Q: The target is a dihydroneopterin aldolase family protein from Ferroplasma sp.

Target sequence: MLDPARKYFHCTDRERAIFEAGIKLGGIFHQYIGVPVNEGNIKEISRAIEKSVSVQPFVKHVSVEINLGGQSTSFQYTSLSGEMMDVRLTVEYNGQVVRAGMHYVQDLNYPLMYLEE

Starting nanobody, numbered sequentially along the chain: QVQLVESGGGLVQAGGSLRLSCTASGRTSSIFTMAWFRQAPGKEREFLATVKWGDGSAYYMDSVKGRFTISRDKGKNTVYLQMDSLKPEDTAVYYCTAHLDPYSSELYWGQGTQVTVSS

In silico complex, binder last:
């Protein structure tokens, strides 16, 4: 696989894959947080995020779930926030596969972006 | 707290265009996004489009994509909705909203402005 930007990166292929995974997760957070959501549109919003991300370089798979909890009803909108999002992302760069995600970790009280094995 | 005042509504013929404005006051330095909604008579409130305050990037619901454009002017604390190719079905009260904190789900609402599209 050829990557014209490779000469600008002074890292291993695995380090590059991790970097790209982080960029994609950060992009999802910044691009979609603040979009009004309710029970009536969460599936459409989830699919829109997945479609937008799945066409980006090095993305092999992305799965987005939006969990409203008790914060919204079918009649009321709320703003999408990090605590509502459950993201699974798989990135491949030059044979290196990295799985990453974003998930609200209750004991940290924080929407953590993380790496998996 | 932020206060929102919409303007620019009115009567327009089908196929025409209209530009709505919404000016924010109060805690405007905290604005994270602004958005437009509408509510037609007898229908539920409908989200249309939102814009990021920082970089101006926008998201549109499919129902208005291609016909409506959301934009903002940070210097005037104002969000706009440019509505083109208007249809009688676009007749509604249009509401502006603001979202101040990416870690909070609270929305602030304006009082609305009436748009009537005649055939």
């Amino acid at each position: 696989m050829l990557d014209p930007a490779r000469k600008y990166f002074h890292c291993t292929d695995r380090e590059r894959a991790i970097f790209e995974a982080g960029i994609k997760l950060g992009g999802i957070f910044h691009q979609y947080i603040g979009v009004p959501v309710n029970e009536g549109n969460i599936k459409e919003i989830s699919r829109a995020i997945e479609k937008s991300v799945s066409v980006q370089p090095f993305v092999k798979h992305v799965s987005v779930e939006i969990n409203l909890g008790g914060q919204s009803t079918s009649f009321q909108y709320t703003s999408l926030s990090g605590e509502m999002m459950d993201v699974r992302l798989t990135v491949e760069y030059n044979g290196q596969v990295v799985r990453a995600g974003m998930h609200y970790v209750q004991d940290l009280n924080y929407p953590l972006m993380y790496l998996e094995e | 707290q932020v206060q929102l005042v919409e303007s620019g509504g009115g009567l327009v013929q089908a196929g025409g265009s209209l530009r709505l404005s919404c000016t924010a006051s109060g805690r405007t330095s905290s604005i994270f996004t602004m958005a437009w909604f509408r509510q037609a008579p007898g229908k539920e409130r409908e989200f249309l489009a939102t814009v990021k305050w920082g970089d101006g990037s926008a998201y549109y619901m499919d129902s208005v994509k291609g016909r409506f454009t959301i934009s903002r002017d940070k210097g005037k604390n104002t969000v706009y909705l440019q509505m083109d190719s208007l249809k009688p079905e676009d007749t509604a009260v249009y509401y502006c909203t603001a979202h101040l904190d990416p870690y909070s789900s609270e929305l602030y609402w304006g009082q609305g402005t009436q748009v009537t599209v005649s055939s």

A: Every structure and effect on binding here is a computed prediction, presumably a reasonable guess, and none is a measurement.

Q: What does Leu107→Val do in the binder's CDR3?

A: Predicted affinity is much lower. Leu107 rests against target Tyr77, whereas with valine the nanobody has no reliable placement. The shorter, branched side chain probably cannot reach far enough to preserve that packing. The starting design remains the current lead.

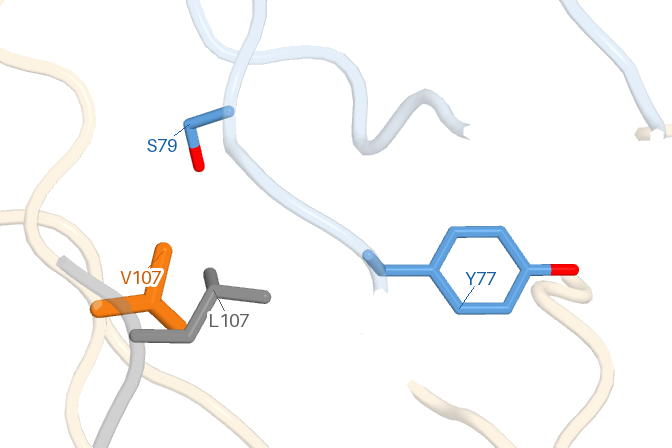
Leu107→Val beside target Tyr77 and Ser79, with the old side chain in gray, the new one in orange and target residues in blue. Dashes in these pictures mark polar contacts in a single prediction; the description keeps to bonds found in a majority of the models.

Q: And Lys52→Ala in CDR2?

A: This candidate is predicted to bind far more weakly, and is dropped. Lys52 donates hydrogen bonds to the target backbone at His30 and Ile33 and lies against Gln31. Alanine has neither the reach nor the amino group for this, which may be why no convincing complex emerges.

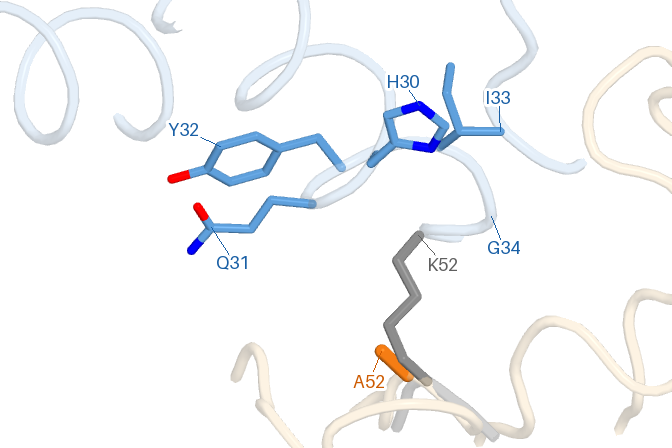
Lys52→Ala near target His30, Gln31 and Ile33.

Q: How does Phe32→Tyr in CDR1 fare?

A: It ranks about level with the current lead, which stays. The phenylalanine covers target Ile33 and Gly34; the tyrosine keeps only Ile33, while binder Met61 picks up target Ile45. The added hydroxyl finds no hydrogen-bond partner on the target, so it seems tolerated without being useful.

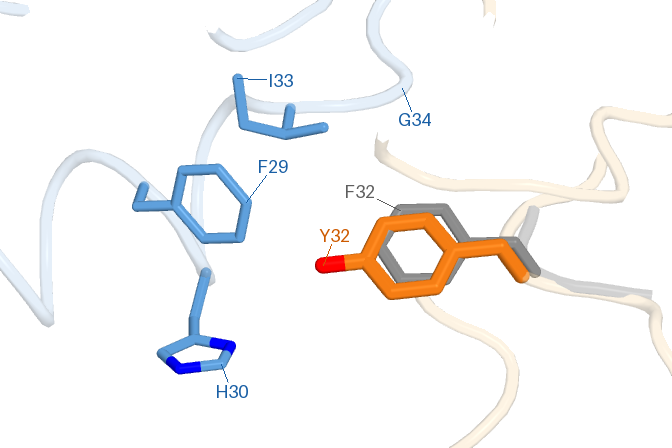
Phe32→Tyr next to target Ile33 and Gly34.

Q: What about Leu107→Phe in CDR3?

A: The modelled interface improves greatly. Where leucine meets only target Tyr77, phenylalanine spreads across Pro36, Tyr77, Thr78 and Ser79. A broad, nonpolar ring plausibly fills this patch better, since proline and tyrosine both make good partners for aromatic side chains.

Elsewhere, binder Met61 and Asp62 settle against target Ile45 and Glu44, respectively. Binder Thr33 loses its hydrogen bond and packing with target Gly34, and binder Ser105 loses its backbone hydrogen bond to Thr78, but the gains apparently outweigh this. The candidate becomes the current lead.

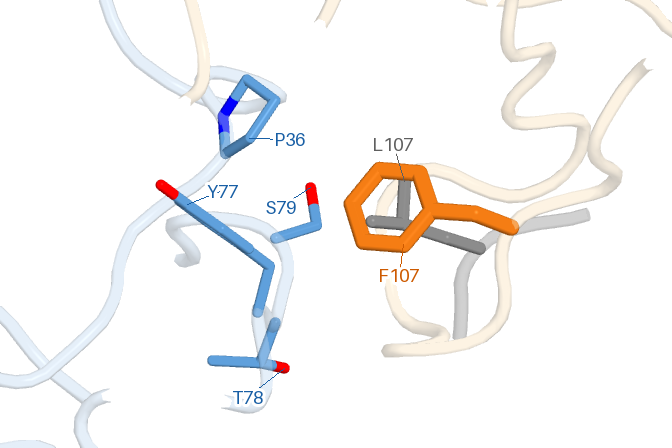
Leu107→Phe among target Pro36, Tyr77, Thr78 and Ser79.

Q: Suppose Thr33→Ala in CDR1 comes with Pro102→Tyr and Phe107→Pro in CDR3?

A: The candidate ranks far lower and is discarded. In the current lead, binder Thr33 only grazes target Gly34, and Pro102 grazes Ile33 and Ser81. The mutant has no dependable pose. Losing the extensive packing of Phe107 is the likeliest cause, although the three mutations cannot be separated.

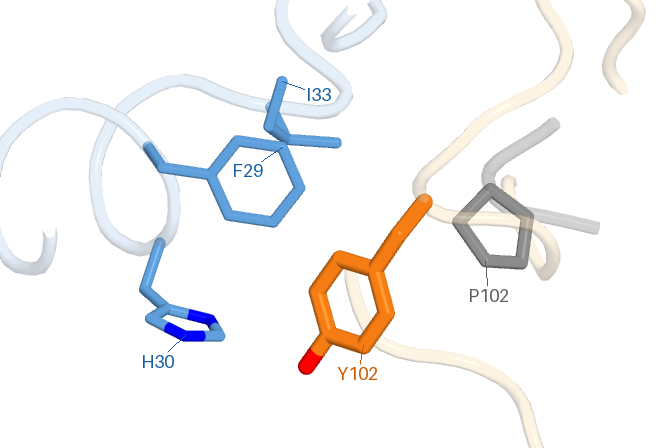
Pro102→Tyr near target Phe29, His30 and Ile33.

Q: What happens with Phe32→Asn in CDR1, Thr50→His in CDR2 and Ser104→Ala in CDR3?

A: The modelled interface deteriorates sharply, so none is kept. Asn32 hardly reaches target Ile33, which the phenylalanine covers. His50 holds on to target Val35 but gives up the threonine's contact with Pro36, and position 104 stays at the fringe of Ser79.

Binder Tyr103 gains target Phe29, but binder Tyr59 leaves Tyr32 and Val35, and binder Glu44 leaves Phe75. The polar replacements at 32 and 50 probably suit this largely nonpolar stretch poorly.

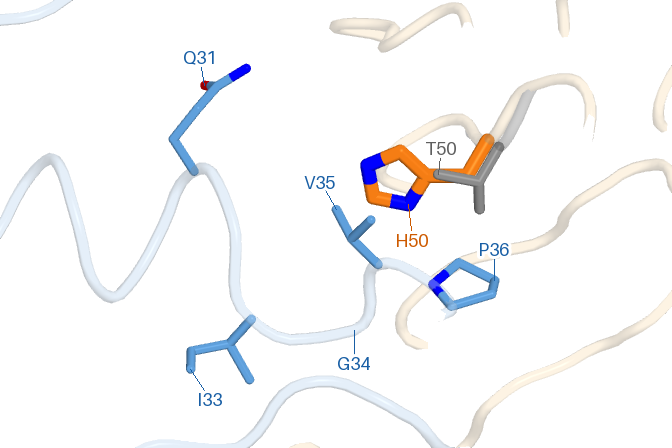
Thr50→His beside target Gly34, Val35 and Pro36.

Q: How about Phe107→His alone?

A: Predicted affinity falls steeply, and phenylalanine stays. Its packing across target Pro36 and Tyr77 to Ser79 gives way to an uncertain placement of the whole binder. Histidine is also a flat ring, but smaller and more polar, which suggests that this patch needs nonpolar surface as well as aromatic shape.

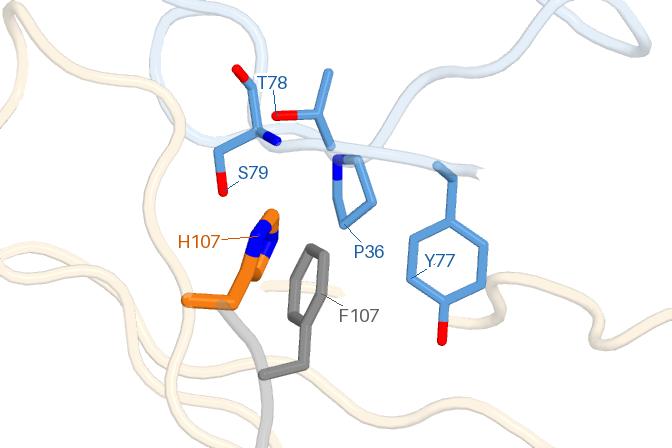
Phe107→His among target Pro36, Tyr77, Thr78 and Ser79.

Q: And Glu106→Pro with Phe107→Leu, both in CDR3?

A: The pair is predicted to bind much more weakly, and is set aside. Position 106 has no consistent target contact either way. Leucine merely brushes Ser79 in place of the ring's wide footprint, while binder Met61 loses target Ile45 and Ser105 loses Thr78. This fits the earlier advantage of phenylalanine over leucine, though proline may also disturb the loop.

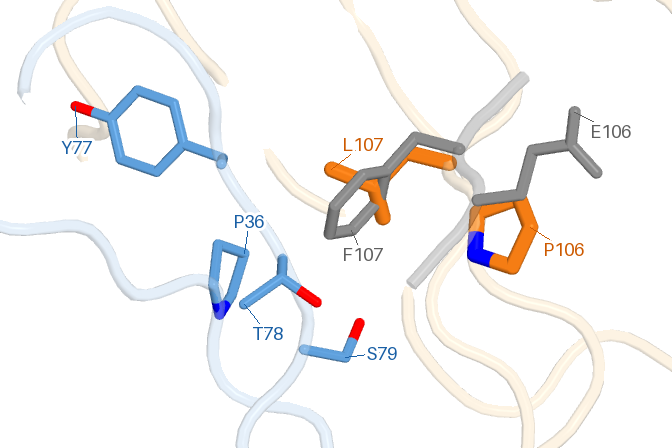
Phe107→Leu and Glu106→Pro near target Pro36, Tyr77, Thr78 and Ser79.

Q: What comes of Thr50→Val in CDR2 with His99→Asn in CDR3?

A: Predicted affinity is higher, and this becomes the current lead. Valine sits on target Val35 and Pro36 just as threonine does, but has a methyl group in place of the hydroxyl, a plausible match for those nonpolar neighbors. Binder Thr33 also regains its packing with target Gly34.

Asn99 gives up the histidine's hydrogen bond and packing with target Ser79, leaving only a faint contact. That bond appears dispensable, but neither mutation can be credited alone.

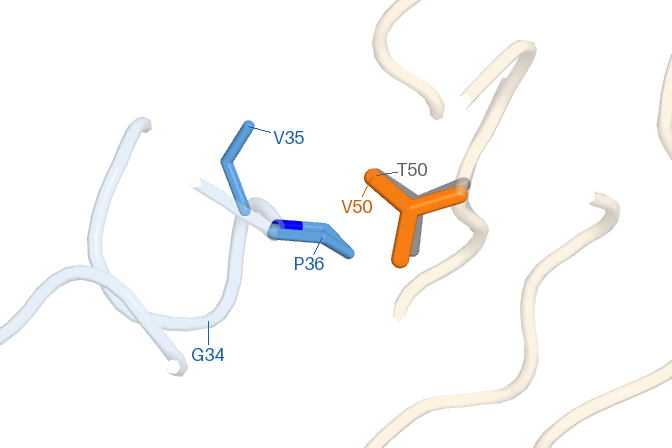
Thr50→Val against target Val35 and Pro36.

Q: What if Lys52→Trp in CDR2 accompanies Pro102→Asn and Ser104→Pro in CDR3?

A: Predicted affinity is essentially unchanged, so the current lead stands. Tryptophan keeps a hydrogen bond to the backbone of target Ile33, loses the one to His30, and adds packing on target Tyr32 and Val35. Positions 102 and 104 lose their marginal contacts, binder Val50 loses Val35, and Ser105 loses Thr78. Gains and losses may cancel, with tryptophan supplying reach and a donor group that alanine lacks.

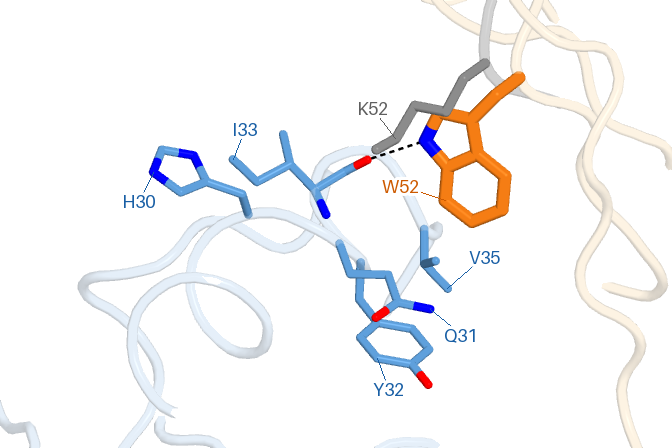
Lys52→Trp near target His30, Tyr32, Ile33 and Val35.

Q: How do Phe32→Leu, Val50→Leu and Asn99→Tyr, one in each CDR, work together?

A: They rank far below the current lead and are not carried forward. No trustworthy pose remains to replace the packing of Phe32 on target Ile33 and Gly34, or of Val50 on Val35 and Pro36. Larger residues at 50 and at 99, beside target Ser79, could crowd the interface, but the cause is unresolved.

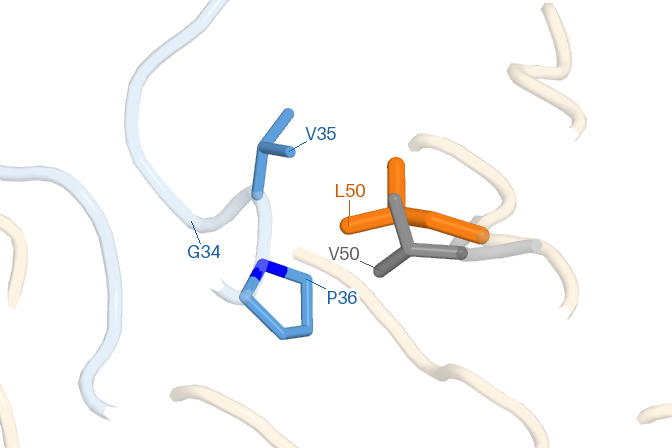
Val50→Leu beside target Gly34, Val35 and Pro36.

Q: What about Tyr59→Asp in CDR2 and Ser105→Gln in CDR3?

A: Predicted binding is much weaker, and both are dropped. Binder Tyr59 spans target Tyr32, Val35, Ile45 and Ala48, whereas aspartate retains only Tyr32. Gln105 trades the serine's packing on target Thr78 for hydrogen bonds to Thr78 and the Ser79 backbone. These apparently cannot make up for putting a short, charged side chain on a hydrophobic patch.

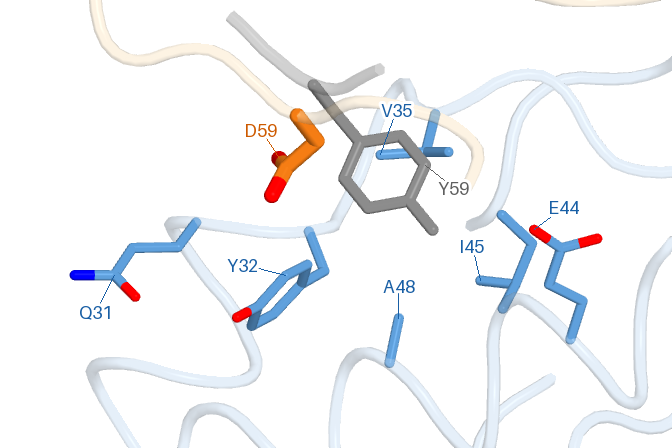
Tyr59→Asp near target Tyr32, Val35, Ile45 and Ala48.

Q: And Lys52→Ser and Tyr59→Asn in CDR2, with Tyr103→Phe in CDR3?

A: The modelled interface deteriorates badly, leaving the current lead in place. Ser52 loses the lysine's hydrogen bonds to the target backbone at His30 and Ile33. Asn59, like aspartate, keeps only target Tyr32, and position 103 has no stable contact before or after. Shortening both CDR2 side chains probably removes two important anchors at once.

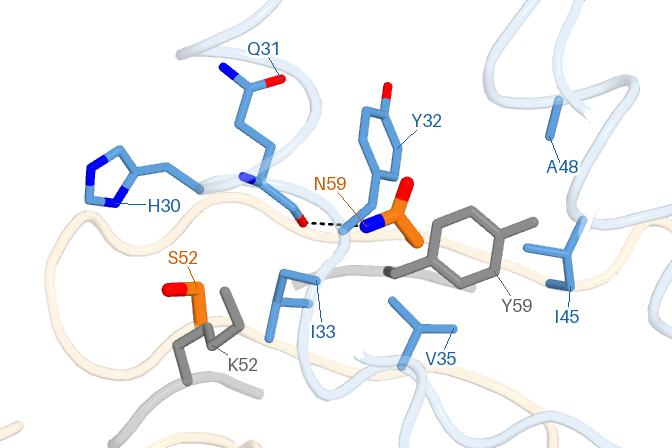
Tyr59→Asn and Lys52→Ser near target His30, Tyr32, Ile33, Val35, Ile45 and Ala48.

Q: What follows from Lys52→Arg in CDR2, plus Ser104→Lys and Phe107→Leu in CDR3?

A: This candidate ranks much lower and is not kept. Arginine preserves the lysine's hydrogen bonds and adds both packing and a hydrogen bond to the backbone at target Gln31. Binder Ser105 gains hydrogen bonds to Thr78 and Ser79, while position 104 still only skims Ser79.

Leu107, however, retreats to target Tyr77 alone. The lost aromatic packing likely outweighs the extra hydrogen bonds, so arginine itself need not be harmful.

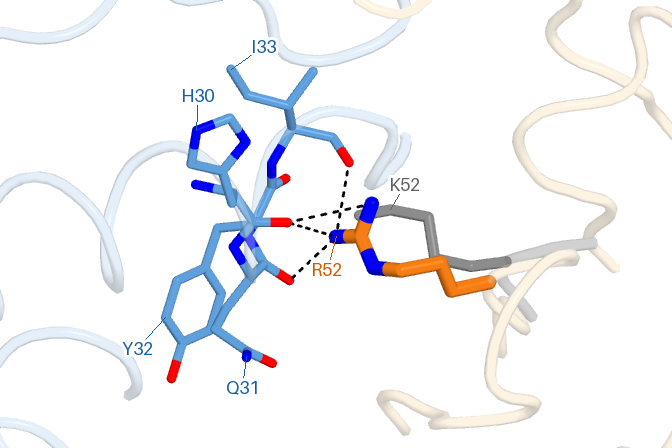
Lys52→Arg beside target His30, Gln31 and Ile33.

Q: How does the binder respond to Thr33→Ile, Val50→His and Phe107→Lys, one in each CDR?

A: Its predicted affinity is far lower, so the current lead stays. The original residues cover target Gly34, Val35, Pro36 and Tyr77 to Ser79, and the mutant finds no clear binding position. Polar histidine and charged lysine on nonpolar surfaces are plausible culprits, while the effect of isoleucine cannot be judged separately.

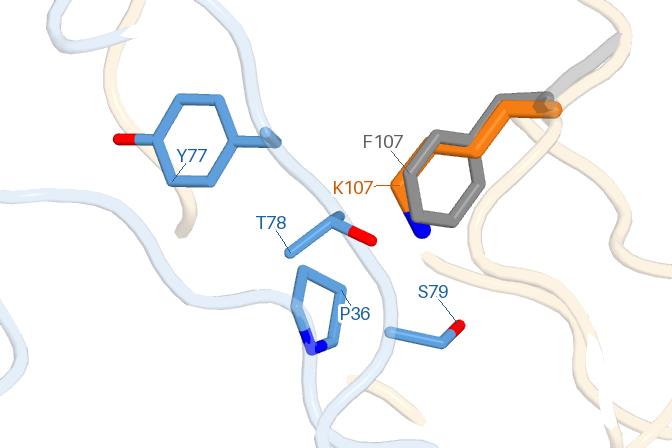
Phe107→Lys overlaid on the earlier design's pose, with target Pro36, Tyr77, Thr78 and Ser79.

Q: What about Val50→Asp and Tyr59→Phe in CDR2, with Ser105→Asp in CDR3?

A: The candidate is predicted to bind far more weakly, and is discarded. Its pose is too uncertain to show what becomes of the contacts, including Tyr59 on its hydrophobic patch and Ser105 on target Thr78. Burying a charge where Val50 meets target Val35 and Pro36 would be costly, so this says little about the milder mutation at 59.

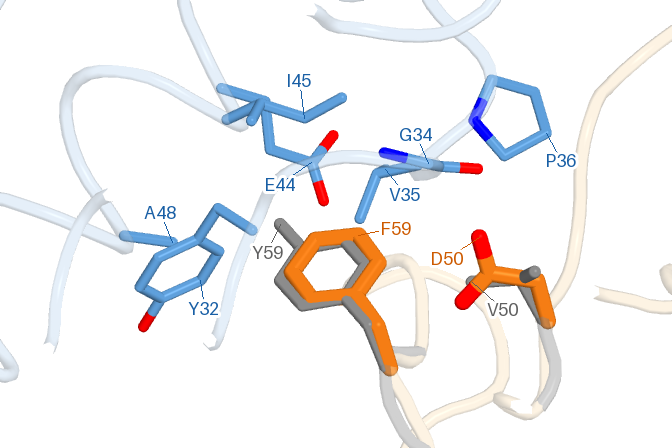
Tyr59→Phe and Val50→Asp overlaid on the earlier design's pose, with target Tyr32, Val35, Pro36, Ile45 and Ala48.

Q: And Ala58→Pro in CDR2, with Tyr103→Thr and Ser105→Gly in CDR3?

A: The modelled interface improves, and all three enter the current lead. Positions 58 and 103 have no lasting target contact before or after. Gly105 exchanges the serine's packing on target Thr78 for glancing contacts with Tyr77, Thr78 and Ser79. The contacts do not explain the gain. Proline might stiffen CDR2 or glycine let CDR3 settle, but both ideas are conjecture.

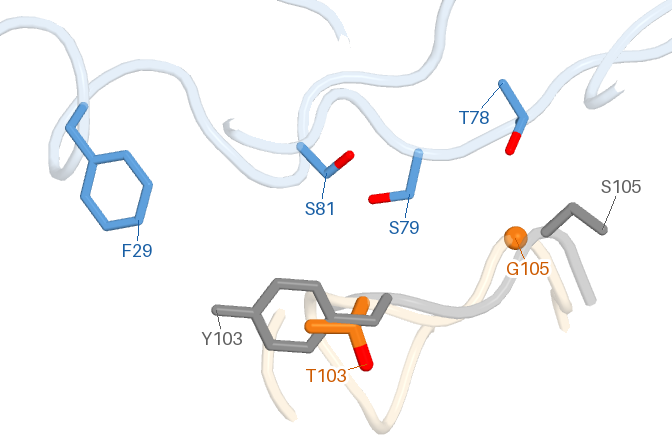
Ser105→Gly and Tyr103→Thr near target Phe29, Thr78, Ser79 and Ser81.

Q: Which design is best overall?

A: That last candidate, which ranks far above the start and has a confidently predicted interface. It carries Thr50→Val, Ala58→Pro, His99→Asn, Tyr103→Thr, Ser105→Gly and Leu107→Phe.

Final sequence: QVQLVESGGGLVQAGGSLRLSCTASGRTSSIFTMAWFRQAPGKEREFLAVVKWGDGSPYYMDSVKGRFTISRDKGKNTVYLQMDSLKPEDTAVYYCTANLDPTSGEFYWGQGTQVTVSS

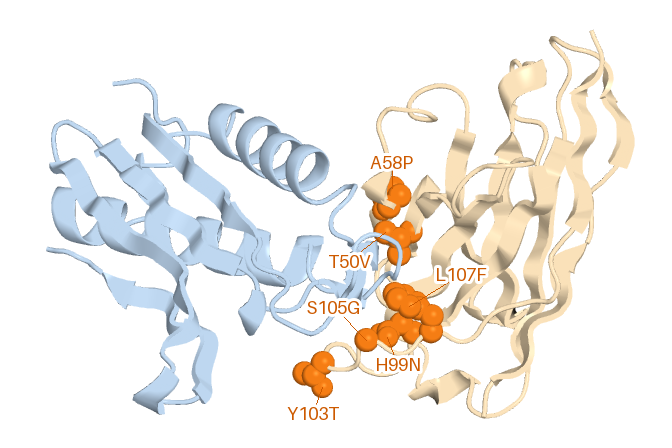
The whole final complex, with the target in pale blue, the binder in pale orange and side chains that differ from the start as orange spheres.

Q: What does this target want from a binder?

A: The predictions favor nonpolar coverage of the target strand at Gly34 to Pro36 and the neighboring Tyr77 to Ser79 segment. The clearest preference is for phenylalanine at binder position 107. Framework Phe37 and Phe47 also lie against target Pro36 and Tyr77, though neither is varied here.

In CDR2, they favor a compact, uncharged residue such as valine at 50, a long hydrogen-bond donor at 52 that reaches the target backbone around Ile33, and a large ring like tyrosine at 59 to span target Tyr32, Val35, Ile45 and Ala48. In CDR1, either phenylalanine or tyrosine at 32 covers target Ile33. The evidence at 50 and 59 comes only from combined mutations.

The predictions argue against smaller or polar residues at 107, short ones at 52 or 59, and bulk or charge at 50. They also discourage trading broad hydrophobic packing for extra hydrogen bonds.